# Minibinder changes against a Pseudomonadota transposase family protein

A loop phenylalanine, the second of an adjacent pair, stands out at this site on a transposase family protein from Pseudomonadota. Nearby helices present mostly nonpolar side chains. The binder is an 80-residue helical miniprotein.

Target sequence: MTAKVFEAALGIGAPWSVGAVEFDEATEVLTVPVDFKPGTRFKVSGQEELHPVHDTVVKTYRHLNFFQHECYLKVRTPRVKLGDGSVRLVEPDFAGRLSGFTLLFEALVLMLSQQMPFAAVARIVGESAYRCMQVCNR

Starting design: SSNMSELEIEAVALGIVLQFSHAGAPPDPEKVTDAMREAVKRGGSKREIYIAALSAALPDYSEEEIEEIADDLLEILGLN

The two are predicted to dock like this:
Amino acid sequence: MTAKVFEAALGIGAPWSVGAVEFDEATEVLTVPVDFKPGTRFKVSGQEELHPVHDTVVKTYRHLNFFQHECYLKVRTPRVKLGDGSVRLVEPDFAGRLSGFTLLFEALVLMLSQQMPFAAVARIVGESAYRCMQVCNR
Amino acid sequence: SSNMSELEIEAVALGIVLQFSHAGAPPDPEKVTDAMREAVKRGGSKREIYIAALSAALPDYSEEEIEEIADDLLEILGLN
């Protein structure tokens, strides 16, 4: 039930799925693990050819708050080896333009910034005012 | 305690709207915001505020489905 809520909220479908959501009682922060089905083959942007997974790296993205709680996605992100021997990261569809943010988090920051100063945005979302300003400068 | 400021209500409502906007018809931000304001005005618990927001954002879900989602979220968060 809970994993399906986060999958729906993130627009996550095959090959991606959400694992057991983690709540840190000390910080009151949610962490949503995101993984892909073993054996999945991926394509890189601009290509139709599917490649097997070469290795993975864990990338963490700040996502929208679930009500009052800061939420992070912890994504096991595949890298694929291309025919020329290069290794490329497969970016998830929800990755934002700035490192460490989802597209939806960036959209929230942009919309709040139209209504209030960056210092207020920063307090509400729990991010630095400088990072919030960087979102708006794009 | 459920003393949410107007600014917090607007931020949470916008986040919910953005979060569910990819699921077809986007939620109406004013309906979500108004539902949350009414729940806060009633002295609603966090559960009641969450249910009000989710009901407004997900009009095609039954009351039972919304309550299940809200209860699952509260259980994970350790809130009652």
């Amino acid at each position: 039930m809970t994993a399906k809520v986060f999958e729906a909220a993130l627009g996550i479908g095959a090959p991606w799925s959400v694992g057991a959501v983690e709540f840190d009682e000390a910080t009151e922060v949610l962490t949503v693990p995101v993984d892909f089905k073993p054996g999945t083959r991926f394509k890189v942007s601009g290509q139709e050819e599917l490649h097997p997974v070469h290795d993975t790296v864990v990338k963490t993205y700040r996502h929208l708050n679930f009500f009052q709680h800061e939420c992070y996605l912890k994504v096991r992100t595949p890298r694929v080896k291309l025919g020329d021997g290069s290794v490329r990261l497969v970016e998830p569809d929800f990755a934002g333009r700035l490192s460490g943010f989802t597209l939806l988090f960036e959209a929230l920051v942009l919309m709040l910034s139209q209504q209030m100063p960056f210092a207020a945005v920063a307090r509400i979302v729990g991010e630095s005012a400088y990072r919030c300003m960087q979102v708006c400068n794009r | 305690s459920s003393n949410m400021s107007e600014l917090e209500i607007e931020a949470v409502a916008l986040g919910i709207v953005l979060q569910f906007s990819h699921a077809g018809a986007p939620p109406d931000p004013e309906k979500v915001t108004d539902a949350m304001r009414e729940a806060v005005k009633r002295g609603g618990s966090k559960r009641e505020i969450y249910i009000a927001a989710l009901s407004a954002a997900l009009p095609d879900y039954s009351e039972e489905e919304i309550e299940e989602i809200a209860d699952d979220l509260l259980e994970i968060l350790g809130l009652n």

All structures and binding effects here are computed predictions, and none is measured. Each mutant is ranked against the parent, the best design so far. Changed residues belong to the binder, and the residues they touch belong to the target.

## 1. A11Y and L77M

A11 sits in helix 1 and L77 in helix 4. Neither has dependable contacts, since the starting design has no reliable placement on the target. The mutant ranks lower. Its placement is also uncertain, leaving no structural explanation.

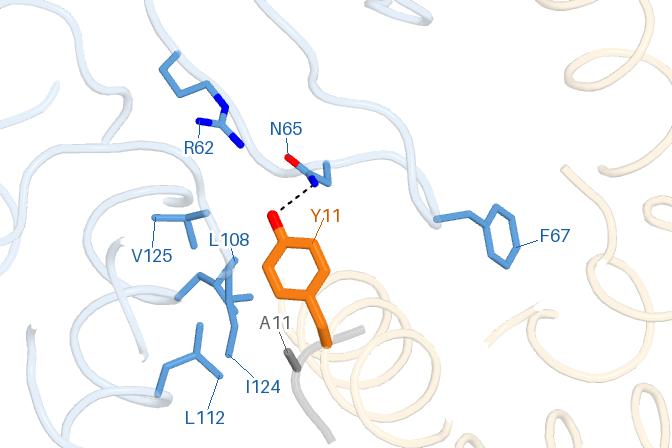
A11Y near target F67, L108, L112 and I124, with the old side chain gray, the new one orange and target residues blue. Only one of the repeated predictions is pictured each time, with dashes for its possible hydrogen bonds; some don't hold up in repeat predictions, and the text doesn't count them.

## 2. V12F and I16Y

Both changes swap branched side chains in helix 1, whose partners are unknown, for aromatic rings. The pair ranks below the parent. The extra nonpolar surface brings no settled pose.

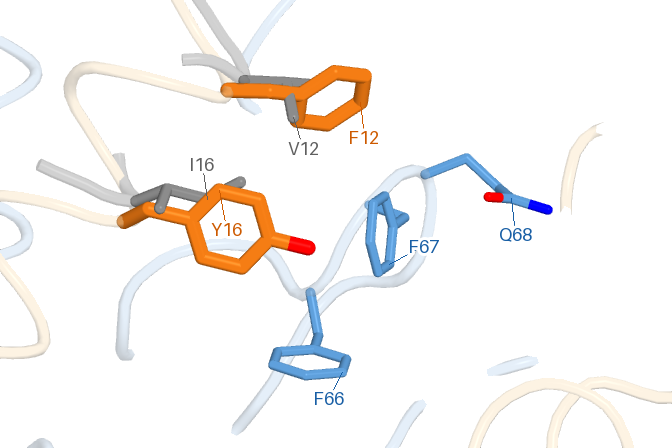
V12F and I16Y with target F66, F67 and Q68.

## 3. E10R and A23L

These helix 1 changes reverse a charge and enlarge a small side chain, at positions with no established contacts. This mutant ranks higher, and both changes carry forward. The binder now has a credible pose, in which R10 grazes Q115 and L23 has no consistent partner. Such sparse contacts do not explain the gain.

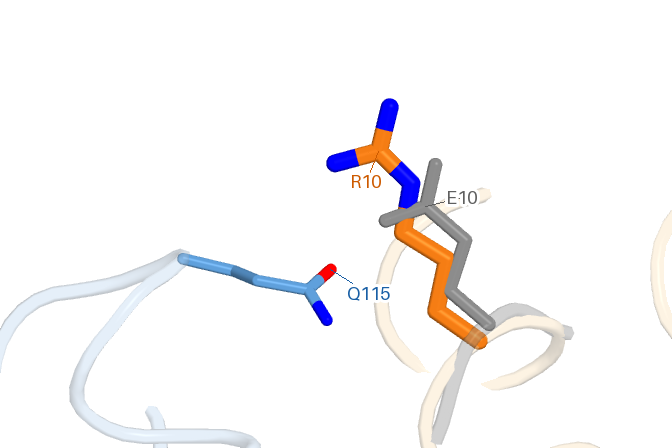
E10R beside target Q115.

## 4. L18V and I76V

In helix 1, L18 rests against L64, A107, L108 and M111. In helix 4, I76 touches V21. With both shortened, the design ranks far lower and loses its defined pose. Valine may not reach the nonpolar patch that leucine covers, though either change could be responsible.

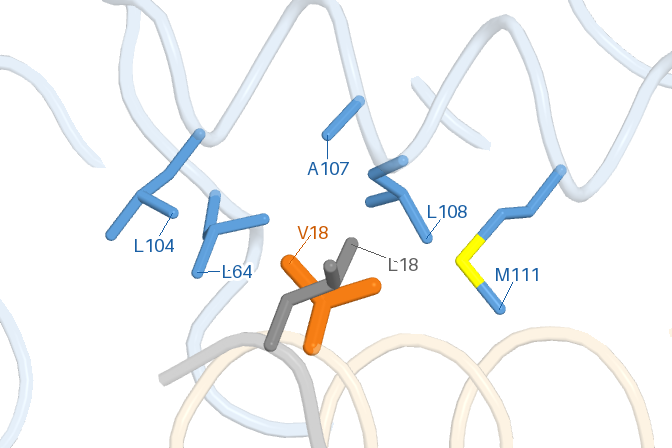
L18V with target L64, A107, L108 and M111.

## 5. Q19V and D72V

Q19 in helix 1 lies against A9, and D72 in helix 4 just brushes T2. The double valine mutant ranks much lower, with no reliable placement. Valine's β-branching suits helices poorly, which may contribute.

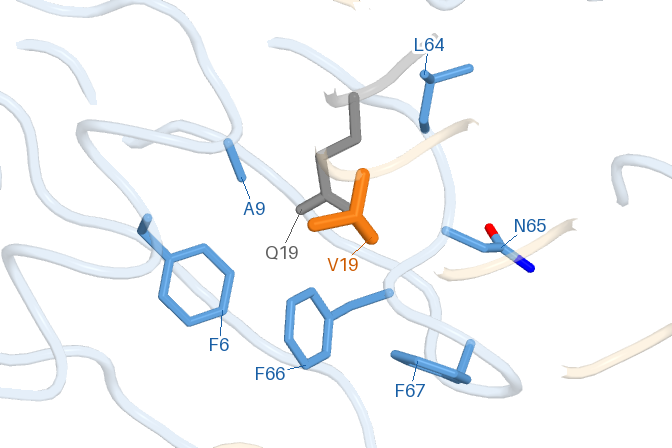
Q19V with target F6, A9, L64 and N65.

## 6. A11V and F20Y

Along helix 1, A11 contacts L112 and F20 contacts A9. A large drop in rank follows, and the pose becomes uncertain. Position 11 may have little spare room, or tyrosine's hydroxyl may sit badly against a nonpolar surface.

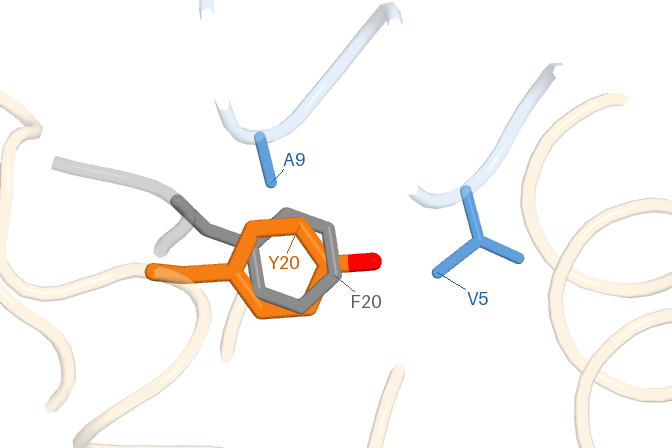
F20Y near target V5 and A9.

## 7. Q19E and L77I

Q19 touches A9, while L77 in helix 4 leans on L30 and H69. The mutant falls far below the parent, and no dependable pose remains. A charge beside nonpolar residues could be costly, as could the altered branching at position 77.

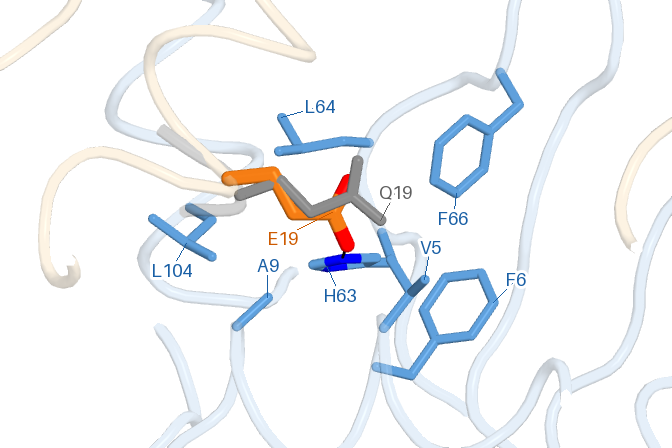
Q19E with target F6, A9, L64 and F66.

## 8. L18A and H22Q

L18 covers the patch around L108 and M111. One helical turn along, H22 lightly touches A8 and G11. Together the changes rank lower and leave the placement unresolved. Alanine removes most of leucine's packing surface, a plausible cause that cannot be separated from H22Q.

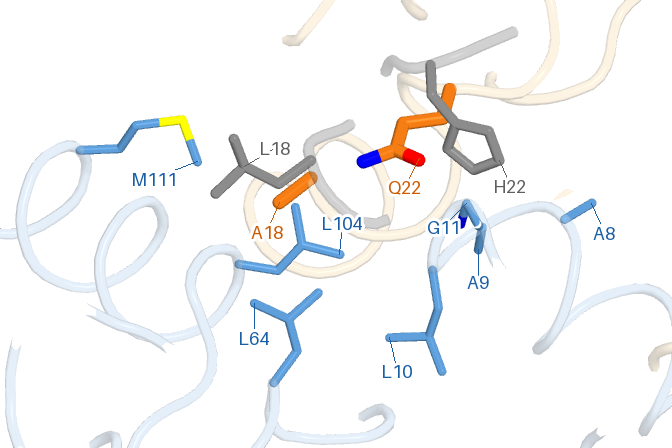
L18A and H22Q with target A8, G11, L64 and M111.

## 9. L7E and I16L

In helix 1, L7 meets M116 and I124, and I16 meets F67. The rank is essentially unchanged, so the parent stays. E7 keeps both contacts and adds a salt bridge to R123, L16 still touches F67, and binder Q19 gains L64. Position 7 seems to tolerate an acid, but the salt bridge brings no evident net benefit.

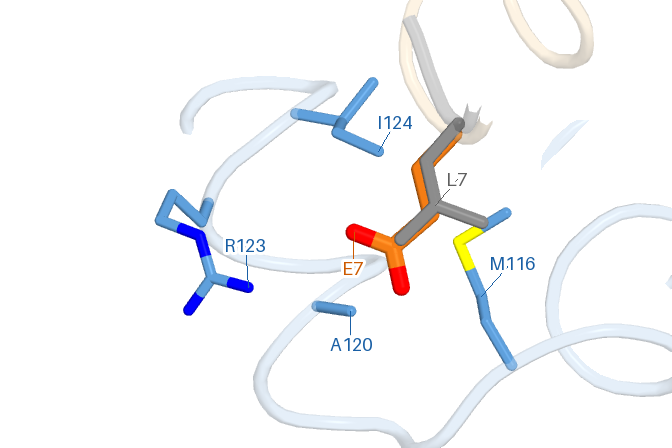
L7E with target M116, R123 and I124.

## 10. L14I and L54E

L14 in helix 1 contacts M111 and L112, whereas L54 in helix 3 has no regular partner. The mutant ranks higher and becomes the parent. I14 retains both contacts and adds L108, while E54 stays unengaged.

Binder A11, K46 and L77 gain I124, F67 and F66, respectively. Binder L7 loses I124, I16 loses F67, and Y50 loses a hydrogen bond to Q68. Isoleucine may fit the target's helix more closely, but the credit belongs to the pair.

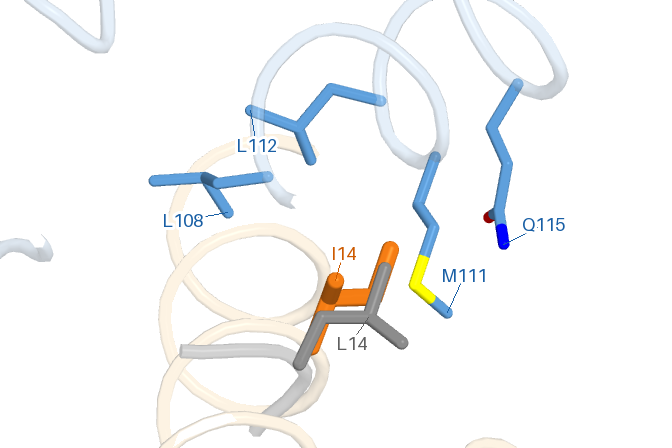
L14I with target L108, M111 and L112.

## 11. L18F and L73V

L18 sits on L64, A107, L108 and M111, and L73 in helix 4 sits on F66. This combination ranks far lower. F18 and V73 keep the same partners, so the contacts alone do not explain the loss. A rigid ring or a shorter branch may simply fit less snugly.

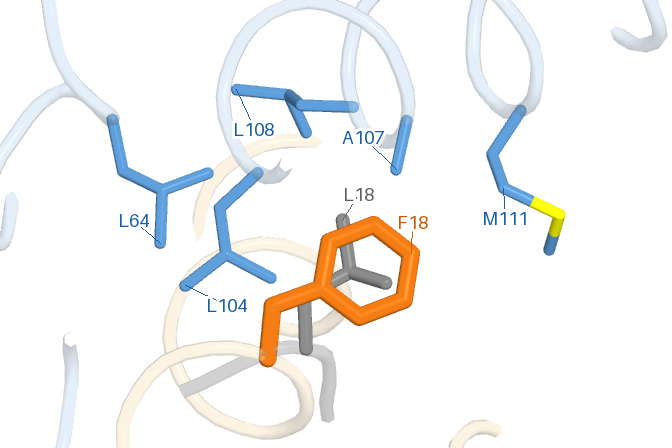
L18F with target L64, A107, L108 and M111.

## 12. I14L and L18R

I14 touches L108, M111 and L112, beside the patch under L18. The rank falls sharply, and the binder has no settled position. Leucine at 14 is compatible with a pose in an earlier parent, so the likelier cause is arginine's charge on a nonpolar surface.

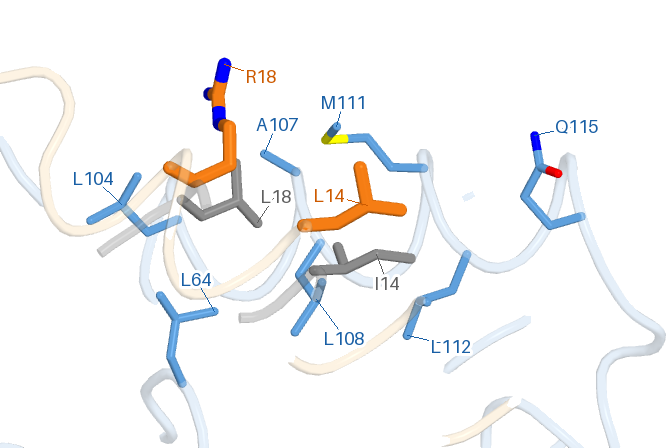
I14L and L18R with target L64, L108, M111 and L112.

## 13. L7D and L18A

L7 contacts M116, and L18 contacts the patch that includes A107 and L108. Replacing both leucines puts the mutant far lower, without a trustworthy pose. Lost packing at position 18 would fit the earlier results, although this pair does not isolate it.

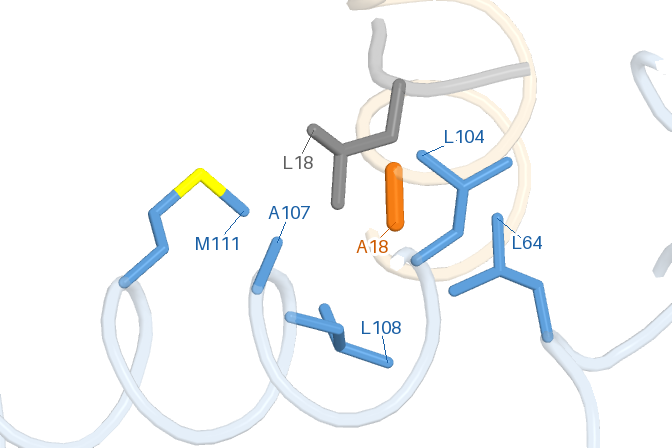
L18A with target L64, A107, L108 and M111.

## 14. A11S and N80D

A11 lies against L112 and I124, while N80, at the binder's C-terminus, has no lasting contact. The mutant ranks lower. S11 keeps only L112, and D80 remains unengaged.

The pose moves: binder Y50 gains Q68, and E54 and A70 gain F67, while M4, V12 and L18 lose Q68, F67 and L64, respectively. A hydroxyl may suit this nonpolar spot less well than alanine's methyl.

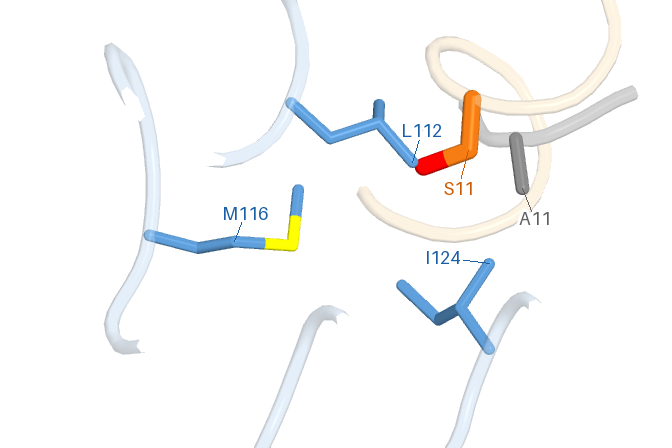
A11S with target L112, M116 and I124.

## 15. L7D and A25P

L7 touches M116, and A25, in the loop after helix 1, has no steady partner. This design ranks higher, and both changes are kept. D7 still meets M116, and P25 forms no consistent contact.

The binder shifts, bringing E8 onto target I124 and F20 onto target F6 and A9. Binder M4, V12 and L18 give up Q68, F67 and L64. Proline may stiffen the loop, though its effect is not isolated. The presence of L7D here points to L18A as the likelier problem in mutant 13.

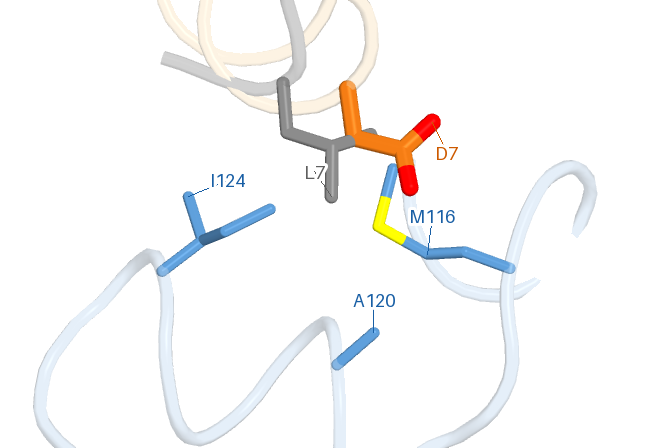
L7D with target M116, A120 and I124.

## 16. Q19M and P29K

Q19 skims F6, A9, L64 and N65, while P29 in helix 2 has no regular contact. The mutant ranks much lower. M19 settles against A9 and F66, and K29 grazes Q115.

In the displaced pose, binder V12, I14 and L18 gain F67, L112 and L64, respectively, but E8 loses I124 and F20 loses V5 and F6. The new packing may not repay those losses, or removing proline may alter the fold.

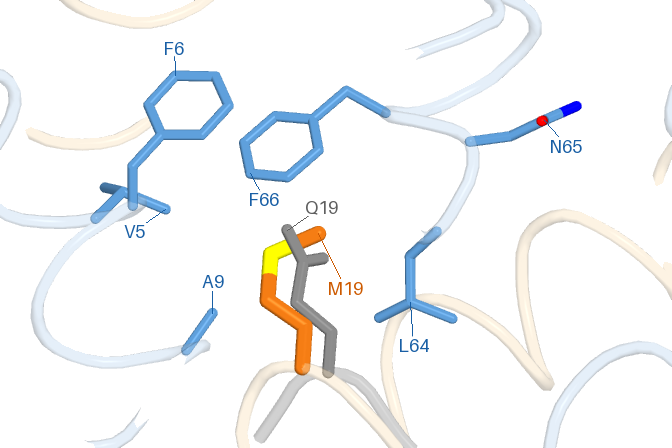
Q19M with target F6, A9, L64 and F66.

## The final design

Mutant 15 is the overall best, carrying L7D, E10R, L14I, A23L, A25P and L54E. It ranks far above the start and has a confidently predicted interface.

Final sequence: SSNMSEDEIRAVAIGIVLQFSHLGPPPDPEKVTDAMREAVKRGGSKREIYIAAESAALPDYSEEEIEEIADDLLEILGLN

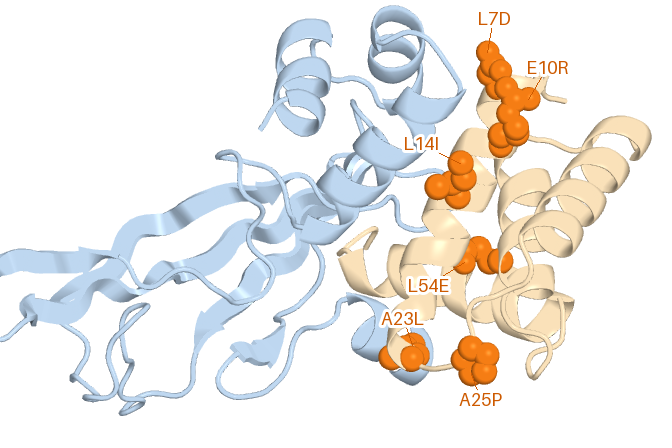
The final complex, with the target pale blue, the binder pale orange and side chains that differ from the start as orange spheres.

## What the target wants

The predictions favor a nonpolar face on binder helix 1: small A11 against target L112, branched I14 against L108 and M111, and L18 against A107, L108 and M111. Binder F20 covers target V5, F6 and A9, and L23 meets A8 and A9. Polar groups flank this face, with binder R10 hydrogen-bonding to Q115 and H22 to the backbone of A8 and A9. Position 7 accepts an acid.

Target F67 is enclosed by binder Y50, I51, E54, I66 and A70 from helices 3 and 4. Binder L73 adds nonpolar packing on target L30 and F66, and L77 on V21, E22, F23 and L30.

The predictions disfavor shrinking, enlarging or charging binder L18, enlarging A11 or making it polar, and replacing Q19 or L77. Every such mutant ranks lower, but each also carries a second change, so these cautions remain inferences.